The target is a glycohydrolase toxin TNT-related protein from Streptomyces.

Target sequence: MRLWRRRKRQERPAGGAEVWDRFGSPLGRFAHPKGTPFAQRSLPPTHLKCGYHVYSWIRPWSPEDVERYGVIQSGKVAPWFGQPGGGTQFMLPEGISVQWLIDRGYIREEPVR

The starting binder is an antibody Fv: VH: QITLKESGPTLVKPTQTLTLTCTFSGFSLSTIGVSVSWIRQPPGKALEWLASIEFNGRKLNNPSLKSRLTVTKDTSKNQVVLTMTNMDPVDTATYYCARGLRHPQTDPLSIVWGQGTLVTVSS VL: DIQMTQSPSSLSTSVGDRVTITCRASQGISKMLAWYQQKPGKAPKLLIYAADTLESGVASRFSGSGSGTDFTFTISSLQPEDVATYFCQQLYDLPQTFGQGTKLEIK

Predicted structure:
């Protein structure tokens, strides 16, 4: 079972410009570029009613962070849960959650507007 | 059906190197979000995470043991191998391999354990 | 490393009783905690993840609660098949670490 359609890419989000969003708790490892249409995320429809969160990158994911903690990867989501997929999905390294990033100042939660 | 089975020696002498193989079926280590971990449990004591290898080849070792541990994979054989050097009687434990998955759509922990293999370190 | 301190270390009680087991983390782990059941000679079985979410196929008498550093696992009405060792695992930071376990017995 493939979660992404094509080759994965490595990502190093820059501070101050990159904005992610996520449907779900900060305990997870996955996010999308802010504004990704829900259908392109291939999430269960029940997640549309979960908490919606927006995160701005403040502290960049540096080459030193990649060496120490791992790469952040991205890919195009495969179809799942009756959804077409095709949106870009980011995956944090093993052992890293969105909450971990918040606690260490890599990202900040923004007001939803 | 997902299965994992640990194999290797059950008795090792102090200072020897232990090599354990995890042979699995029902999943691919190339699947995004998949990892295989080695975890041990000394008799009557807490479980201890040893090492993991992720679908992208990334290896993670417990820092307290990192100089002693090597984890490798053979995706074509559905195997992950743990090597642990300079064994000591305190390393006597049941050794498990386990498949972890953080599914991107639901994000729950999903873990399937092997049956475990007891390794005794004794002269 | 994040230490997980579990209490009690053993517990003996009667069928039908409410059982409560606690884990305390040495630092905040949000809700990144799992609870396992382990019967003798068997691999651990995941019961609860994210502190309070029941794994699929797990009986509803099992529950969990907590966030931050203090976590509680409850069996609402103990059954004979629940005799096992129960332990927690934090998944917040590496190395992932486990509680030492609570051995549960029936009087």
């Amino acid at each position: 079972m493939r979660l992404w359609r094509r080759r994965k890419r490595q990502e190093r989000p820059a501070g101050g410009a990159e904005v992610w969003d996520r449907f779900g708790s900060p305990l997870g490892r996955f996010a999308h570029p802010k504004g990704t249409p829900f259908a392109q995320r291939s999430l269960p429809p029940t997640h549309l009613k979960c908490g919606y969160h927006v995160y701005s990158w403040i502290r960049p994911w540096s080459p030193e962070d990649v060496e120490r903690y791992g790469v952040i990867q991205s890919g195009k989501v495969a179809p799942w849960f009756g959804q077409p997929g095709g949106g870009t999905q980011f995956m944090l390294p093993e052992g890293i959650s969105v909450q971990w990033l918040i606690d260490r100042g890599y990202i900040r939660e923004e007001p939803v507007r | 059906q997902i299965t994992l089975k640990e194999s290797g020696p059950t008795l090792v002498k102090p200072t020897q190197t232990l090599t354990l193989t995890c042979t699995f079926s029902g999943f691919s280590l190339s699947t995004i979000g998949v990892s295989v971990s080695w975890i041990r449990q000394p008799p009557g004591k807490a479980l201890e995470w040893l090492a993991s290898i992720e679908f992208n080849g990334r290896k993670l070792n417990n820092p307290s043991l990192k100089s002693r541990l090597t984890v490798t994979k053979d995706t074509s054989k559905n195997q992950v191998v743990l090597t642990m050097t300079n064994m000591d009687p305190v390393d006597t434990a049941t050794y498990y391999c386990a498949r972890g998955l953080r599914h991107p759509q639901t994000d729950p922990l999903s873990i399937v354990w092997g049956q475990g293999t007891l390794v005794t370190v004794s002269s | 490393d994040i230490q997980m301190t579990q209490s009690p270390s053993s517990l003996s009680t009667s069928v039908g009783d409410r059982v409560t087991i606690t884990c305390r983390a040495s630092q905040g782990i949000s809700k990144m905690l799992a609870w396992y059941q382990q019967k003798p000679g068997k691999a651990p079985k995941l019961l609860i993840y994210a502190a309070d979410t029941l794994e699929s196929g797990v009986a509803s008498r099992f529950s969990g609660s907590g966030s931050g550093t203090d976590f509680t696992f409850t069996i609402s009405s103990l059954q004979p098949e629940d005799v096992a060792t129960y332990f927690c695992q934090q998944l917040y930071d590496l190395p992932q670490t486990f509680g030492q376990g609570t051995k549960l017995e029936i009087k």

The site combines hydrophobic residues (L3, L27, F30, W80, F81, M91), the charged loop residues R29 and E94, and a helix bearing W100, D103 and R104. Binder residues are labelled heavy or light and numbered sequentially along each chain; unlabelled residues belong to the target. All structures and binding effects here are computed, not measured.

The first design carries heavy L60N, replacing a CDR-H2 leucine that rests against E94. The result is a large predicted gain, making this the current lead. The asparagine hydrogen-bonds to E94, as does heavy S52, while heavy I32 reaches K8 and heavy R58 bonds to the E67 backbone. An amide probably suits the carboxylate better than a hydrocarbon does.

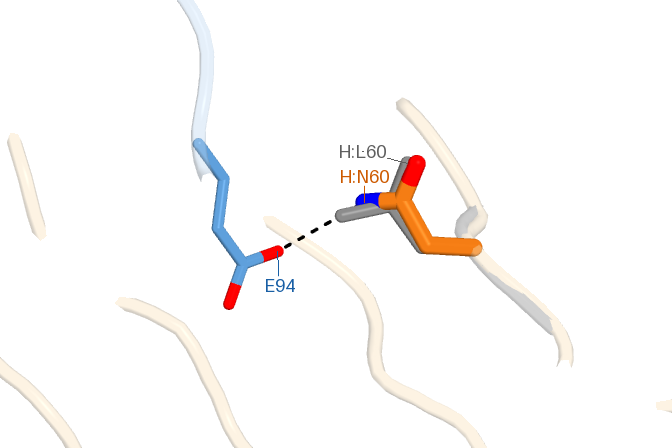
Heavy L60N beside E94, with the old side chain gray, the new one orange and the target blue. Throughout, dashed lines are the polar contacts of just the one model drawn; the text follows the consensus of the predictions, so the two can differ.

Heavy R102E reverses the charge of a CDR-H3 arginine that bonds to the L27 backbone and lies against R29. It is computed to be unfavorable. The glutamate forms a salt bridge with R29, but heavy I32 loses K8 and M91, and heavy S35 loses its bond to E94. Another acid may offer little where heavy E54 already pairs with R29.

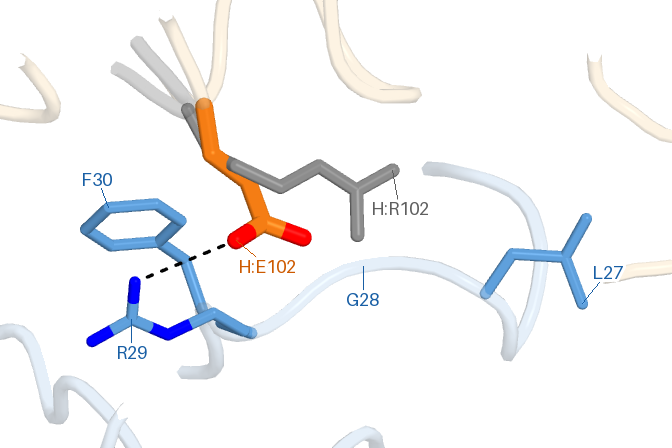
Heavy R102E with L27, G28, R29 and F30.

Heavy V36I/R58H/R102E combines that reversal with mutations at a valine without steady target contact and an arginine that bonds to the E67 and R68 backbones. A predicted loss follows. Neither isoleucine nor histidine engages the target steadily, while the glutamate again pairs with R29. Histidine is probably too short to replace the arginine, although heavy R102E alone could explain the result.

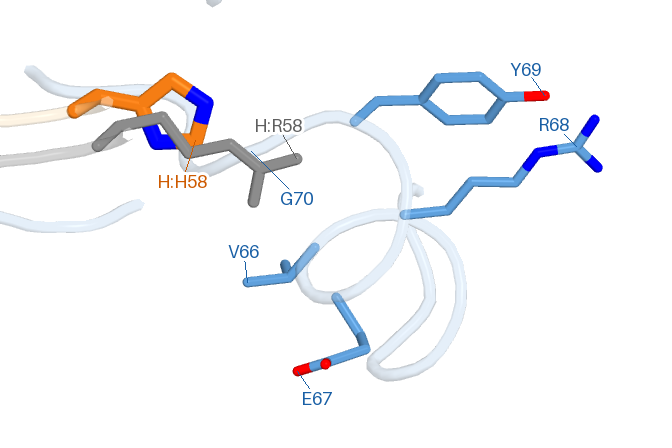
Heavy R58H beside V66 through G70.

Heavy S35T/F55S with light Y92T alters a serine bonded to E94, a phenylalanine against Q73 and M91, and a tyrosine that contacts W100 and bonds to D103 and R104. The design is predicted to be severely damaging, and no reliable complex emerges. Removing the aromatic rings plausibly costs packing, but the individual effects cannot be separated.

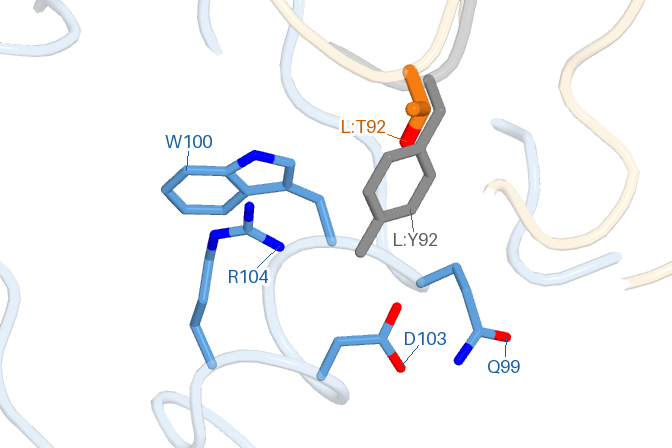
Light Y92T, placed in the lead's pose, near W100, D103 and R104.

Heavy N60D with light A50S changes the asparagine bonded to E94 and an alanine that grazes L27. The predicted loss is large, and the binder's placement becomes uncertain. Repulsion between the aspartate and E94 is a likely cause, though the serine may contribute.

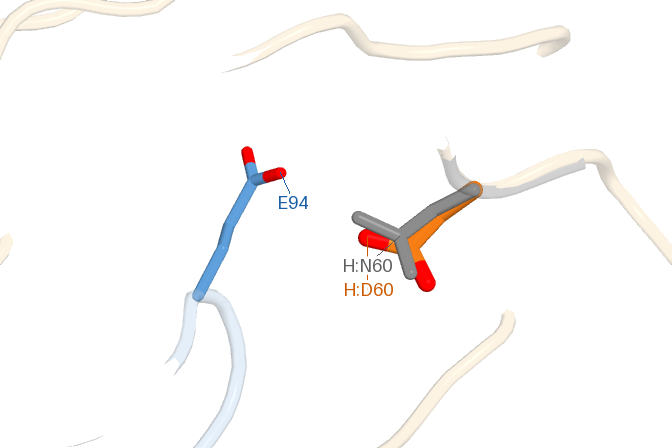
Heavy N60D, overlaid on the lead's pose, beside E94.

Heavy R102E with light M32A replaces the arginine at L27 and R29 and a methionine against L27 and S97. This pair is predicted to be deleterious. The glutamate now touches G28 and bonds to the R29 backbone, while the alanine scarcely reaches L27. Heavy I32 and heavy S35 lose the same contacts as with heavy R102E alone, suggesting a shared cause.

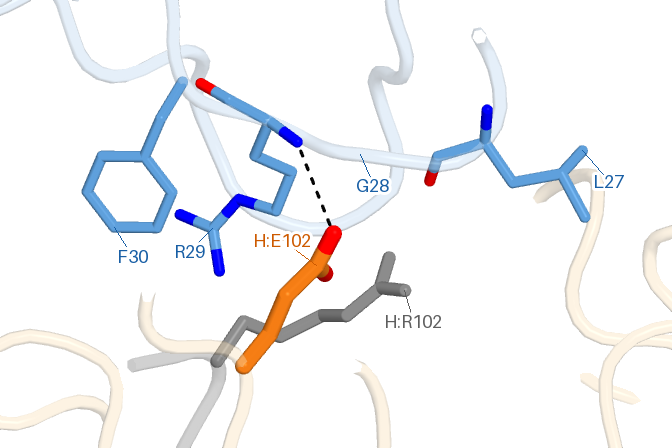
Heavy R102E alongside L27 through F30.

Heavy T31I/I32G/Q105L mutates a threonine that skims M1, an isoleucine against W4, K8 and M91, and a glutamine against L43, W80 and F81. It is computed to be strongly unfavorable, with no dependable binding geometry. Glycine may leave the hydrophobic patch uncovered, or the branched leucine may fit poorly.

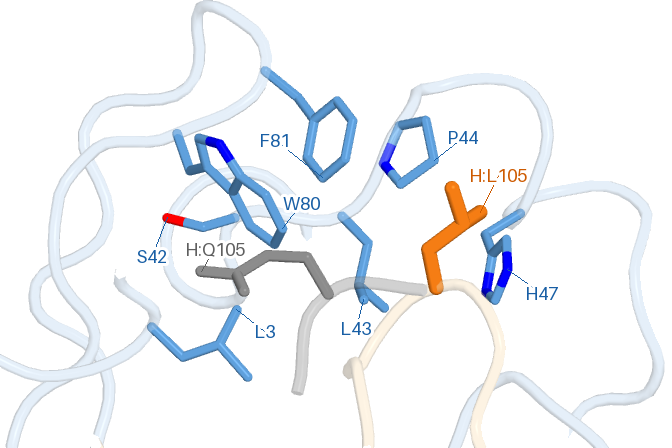
Heavy Q105L among L43, H47, W80 and F81.

Heavy E54W replaces a glutamate that forms a salt bridge with R29 and bonds to the backbone of E94, despite their like charges. A large predicted loss results, leaving the complex poorly defined. Tryptophan cannot keep the salt bridge and probably crowds this polar site.

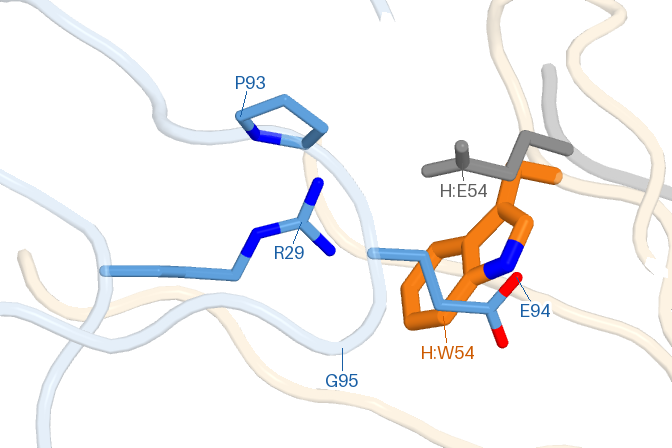
Heavy E54W, placed in the lead's pose, near R29 and E94.

Light M32L/Q96Y changes the methionine against L27 and S97 and a CDR-L3 glutamine with no consistent target contact. The design is predicted to be beneficial and becomes the current lead. Leucine retains L27, and tyrosine bonds to the G95 backbone. Nearby, light K31 gains contact with L27, and heavy N56 replaces heavy F55 against Q73. The tyrosine's longer reach may help, but neither mutation is tested alone.

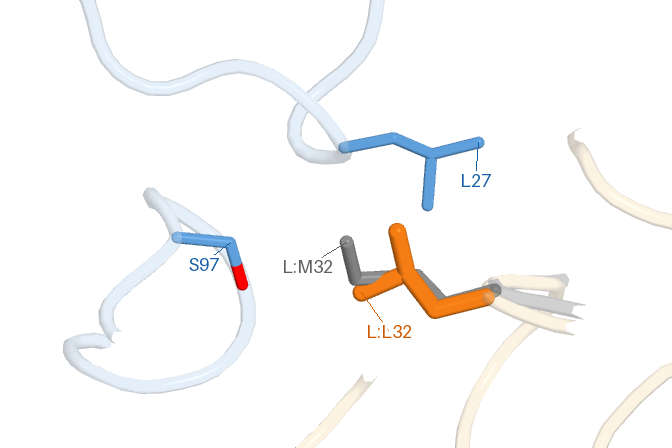
Light M32L with L27 and S97.

Heavy N56H/Q105E with light S30W alters an asparagine bonded to Q73, the glutamine now against S42, W80 and F81, and a serine that brushes L27 and Q99. It is predicted to be highly deleterious and yields no trustworthy pose. Charge beside the aromatic patch or bulk at the rim could be responsible.

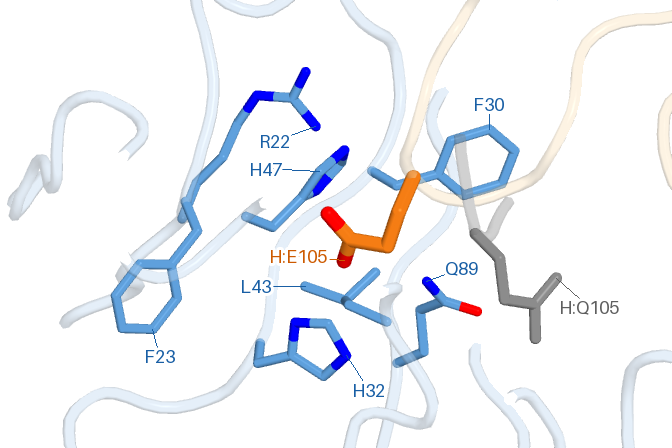
Heavy Q105E, overlaid on the lead's pose, near F30, L43 and H47.

Heavy F55W/R102T/Q105G replaces the phenylalanine on M91, the arginine at L27 and R29, and the glutamine against S42, W80 and F81. The combination is predicted to be advantageous and is carried forward as the current lead. Tryptophan spans K8, Q73 and M91, threonine sits against R29 and F30, and glycine only grazes P44, H47 and F81. Broader aromatic packing or a less crowded CDR-H3 may outweigh losses such as the bond from heavy S35 to E94, but the credit cannot be divided.

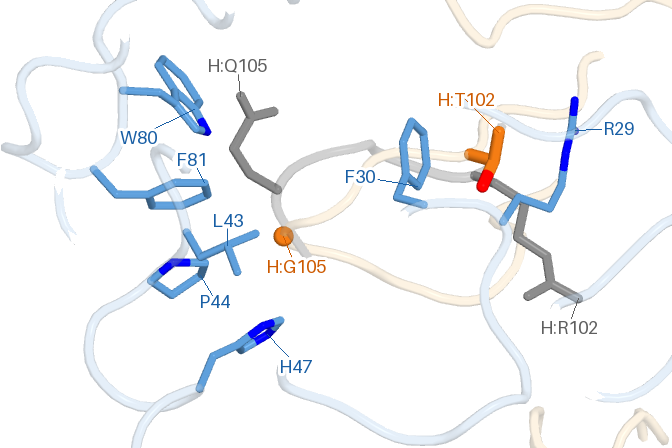
Heavy R102T/Q105G with R29, F30, P44, H47 and F81.

Heavy S35K/W55I/G105L mutates the serine now at the edge of E94, the tryptophan spanning K8, Q73 and M91, and the glycine near P44, H47 and F81. The predicted loss is large, with no well-defined interface. Isoleucine probably covers less surface than tryptophan, while lysine and leucine may overfill spaces held by small residues.

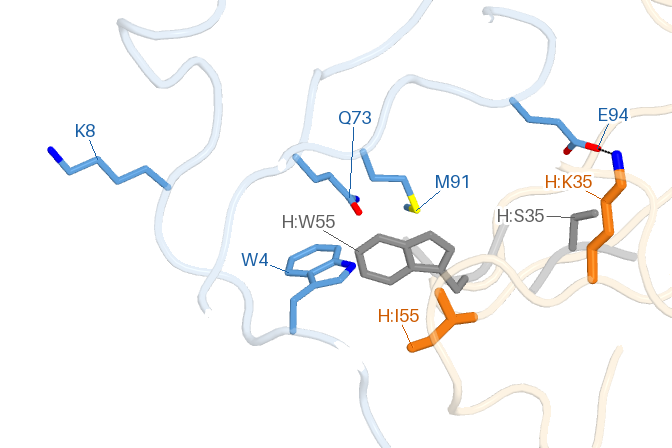
Heavy S35K/W55I with K8, Q73, M91 and E94.

Heavy T102N exchanges the threonine against R29 and F30. It is predicted to be neutral, so the current lead keeps threonine. Asparagine preserves that packing and adds a hydrogen bond to R29, which may only repay the cost of shedding water.

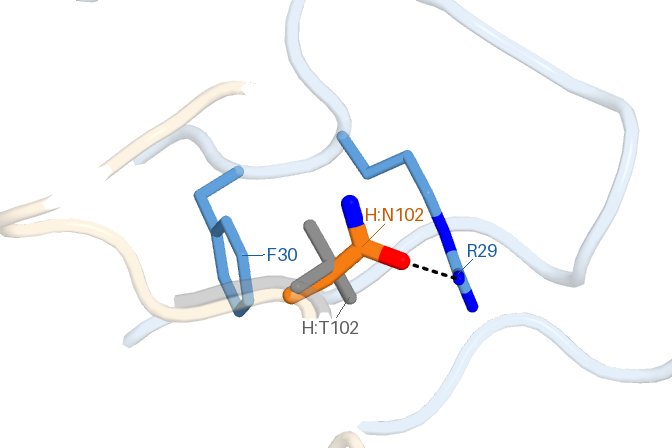
Heavy T102N beside R29 and F30.

Heavy H103F/P104N changes a histidine against M1, L3 and W80 and a proline against L3, F30 and L43. The pair is computed to be very unfavorable, and the binder cannot be placed reliably. Losing proline may loosen the loop and put a polar group on a hydrophobic surface, although phenylalanine could also be at fault.

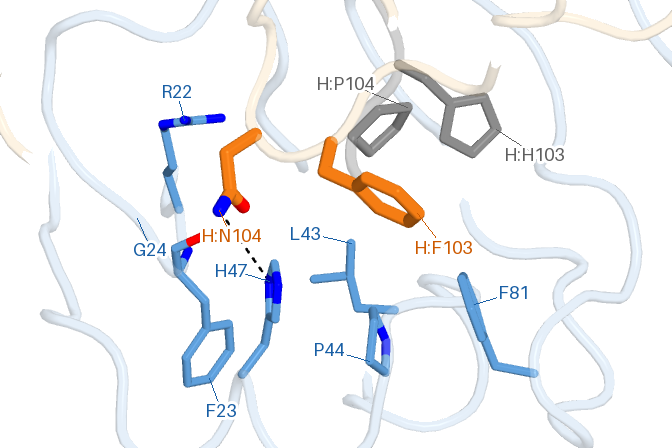
Heavy H103F/P104N near L43, P44, H47 and F81.

Heavy D107T replaces an aspartate that pairs with R22 in the starting design but has no steady target contact in the current lead. It is predicted to be severely damaging, with an uncertain pose. The lead's contacts do not explain this; the aspartate might support the shape of CDR-H3.

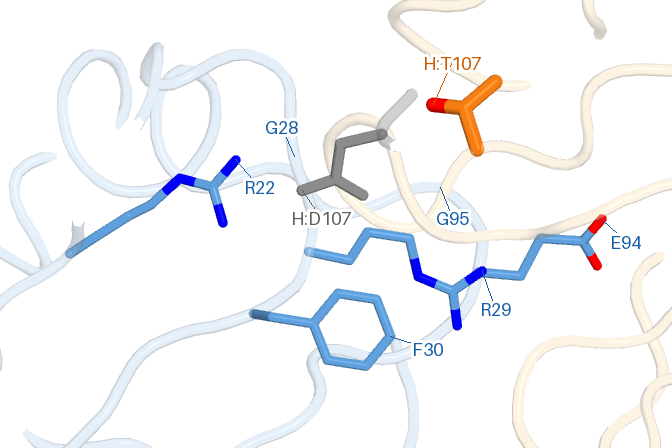
Heavy D107T, placed in the lead's pose, near R22, G28 and R29.

Heavy P104Y with light S30N alters the proline against L3, F30 and L43 and a serine touching Q99. A large predicted loss follows, without a credible complex. Tyrosine may be too bulky or fail to hold the loop as proline does, though its effect is not isolated.

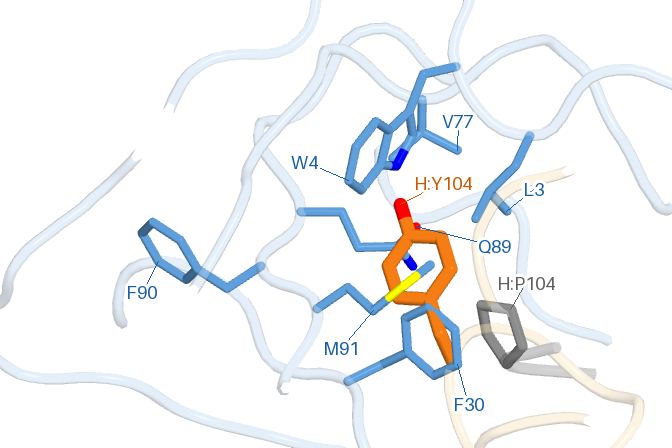
Heavy P104Y, overlaid on the lead's pose, near L3, W4, F30 and M91.

Heavy S35K with light L32N changes the serine bordering E94 and the leucine against L27. The design is predicted to be strongly deleterious, and its interface is unresolved. Lysine may not fit despite the nearby acid, and asparagine is probably a poor partner for hydrophobic L27.

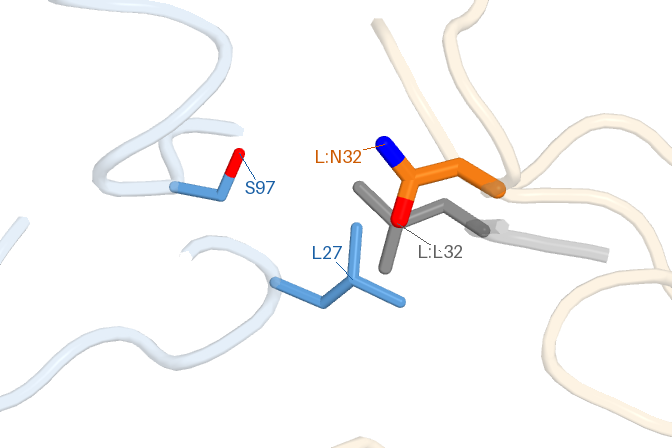
Light L32N beside L27 and S97.

The best design overall carries heavy F55W/L60N/R102T/Q105G and light M32L/Q96Y. It shows a large predicted gain over the start and has a confidently modelled interface.

Its sequence: VH: QITLKESGPTLVKPTQTLTLTCTFSGFSLSTIGVSVSWIRQPPGKALEWLASIEWNGRKNNNPSLKSRLTVTKDTSKNQVVLTMTNMDPVDTATYYCARGLTHPGTDPLSIVWGQGTLVTVSS VL: DIQMTQSPSSLSTSVGDRVTITCRASQGISKLLAWYQQKPGKAPKLLIYAADTLESGVASRFSGSGSGTDFTFTISSLQPEDVATYFCQQLYDLPYTFGQGTKLEIK

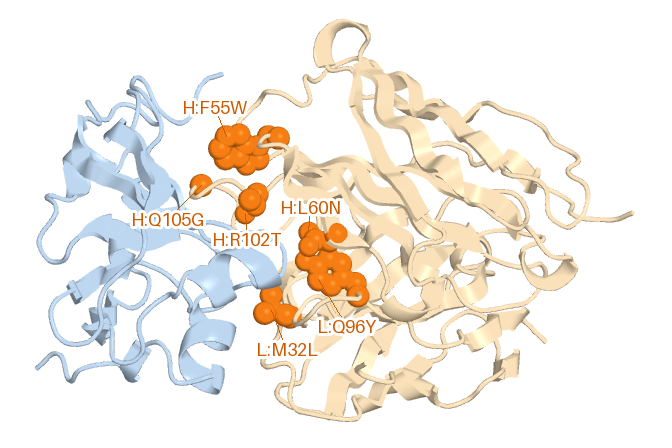
The final complex, with the target pale blue, the binder pale orange and side chains that differ from the start as orange spheres.

The predictions favor polar partners around R29 and E94. Single mutations give the clearest support: a neutral hydrogen-bond donor at heavy 60 and the glutamate at heavy 54. At heavy 102, the small, uncharged threonine and asparagine perform alike, and heavy D107 is favored over threonine despite lacking steady contact.

Combined mutations suggest, less firmly, a broad aromatic at heavy 55 and isoleucine at heavy 32 over M91, histidine and proline at heavy 103 and 104 against L3, and small residues at heavy 35 and 105. They also point to leucine at light 32 against L27, and tyrosines at light 92 and 96 facing the W100 helix and the G95 backbone. In the model, heavy R58 holds the E67 and R68 backbones, and light D93 pairs with R104. The predictions disfavor designs that put acids at heavy 60 or 102, bulk at heavy 35 or 54, or small polar groups in place of aromatic and hydrophobic contacts. A new salt bridge or hydrogen bond does not by itself bring a predicted gain.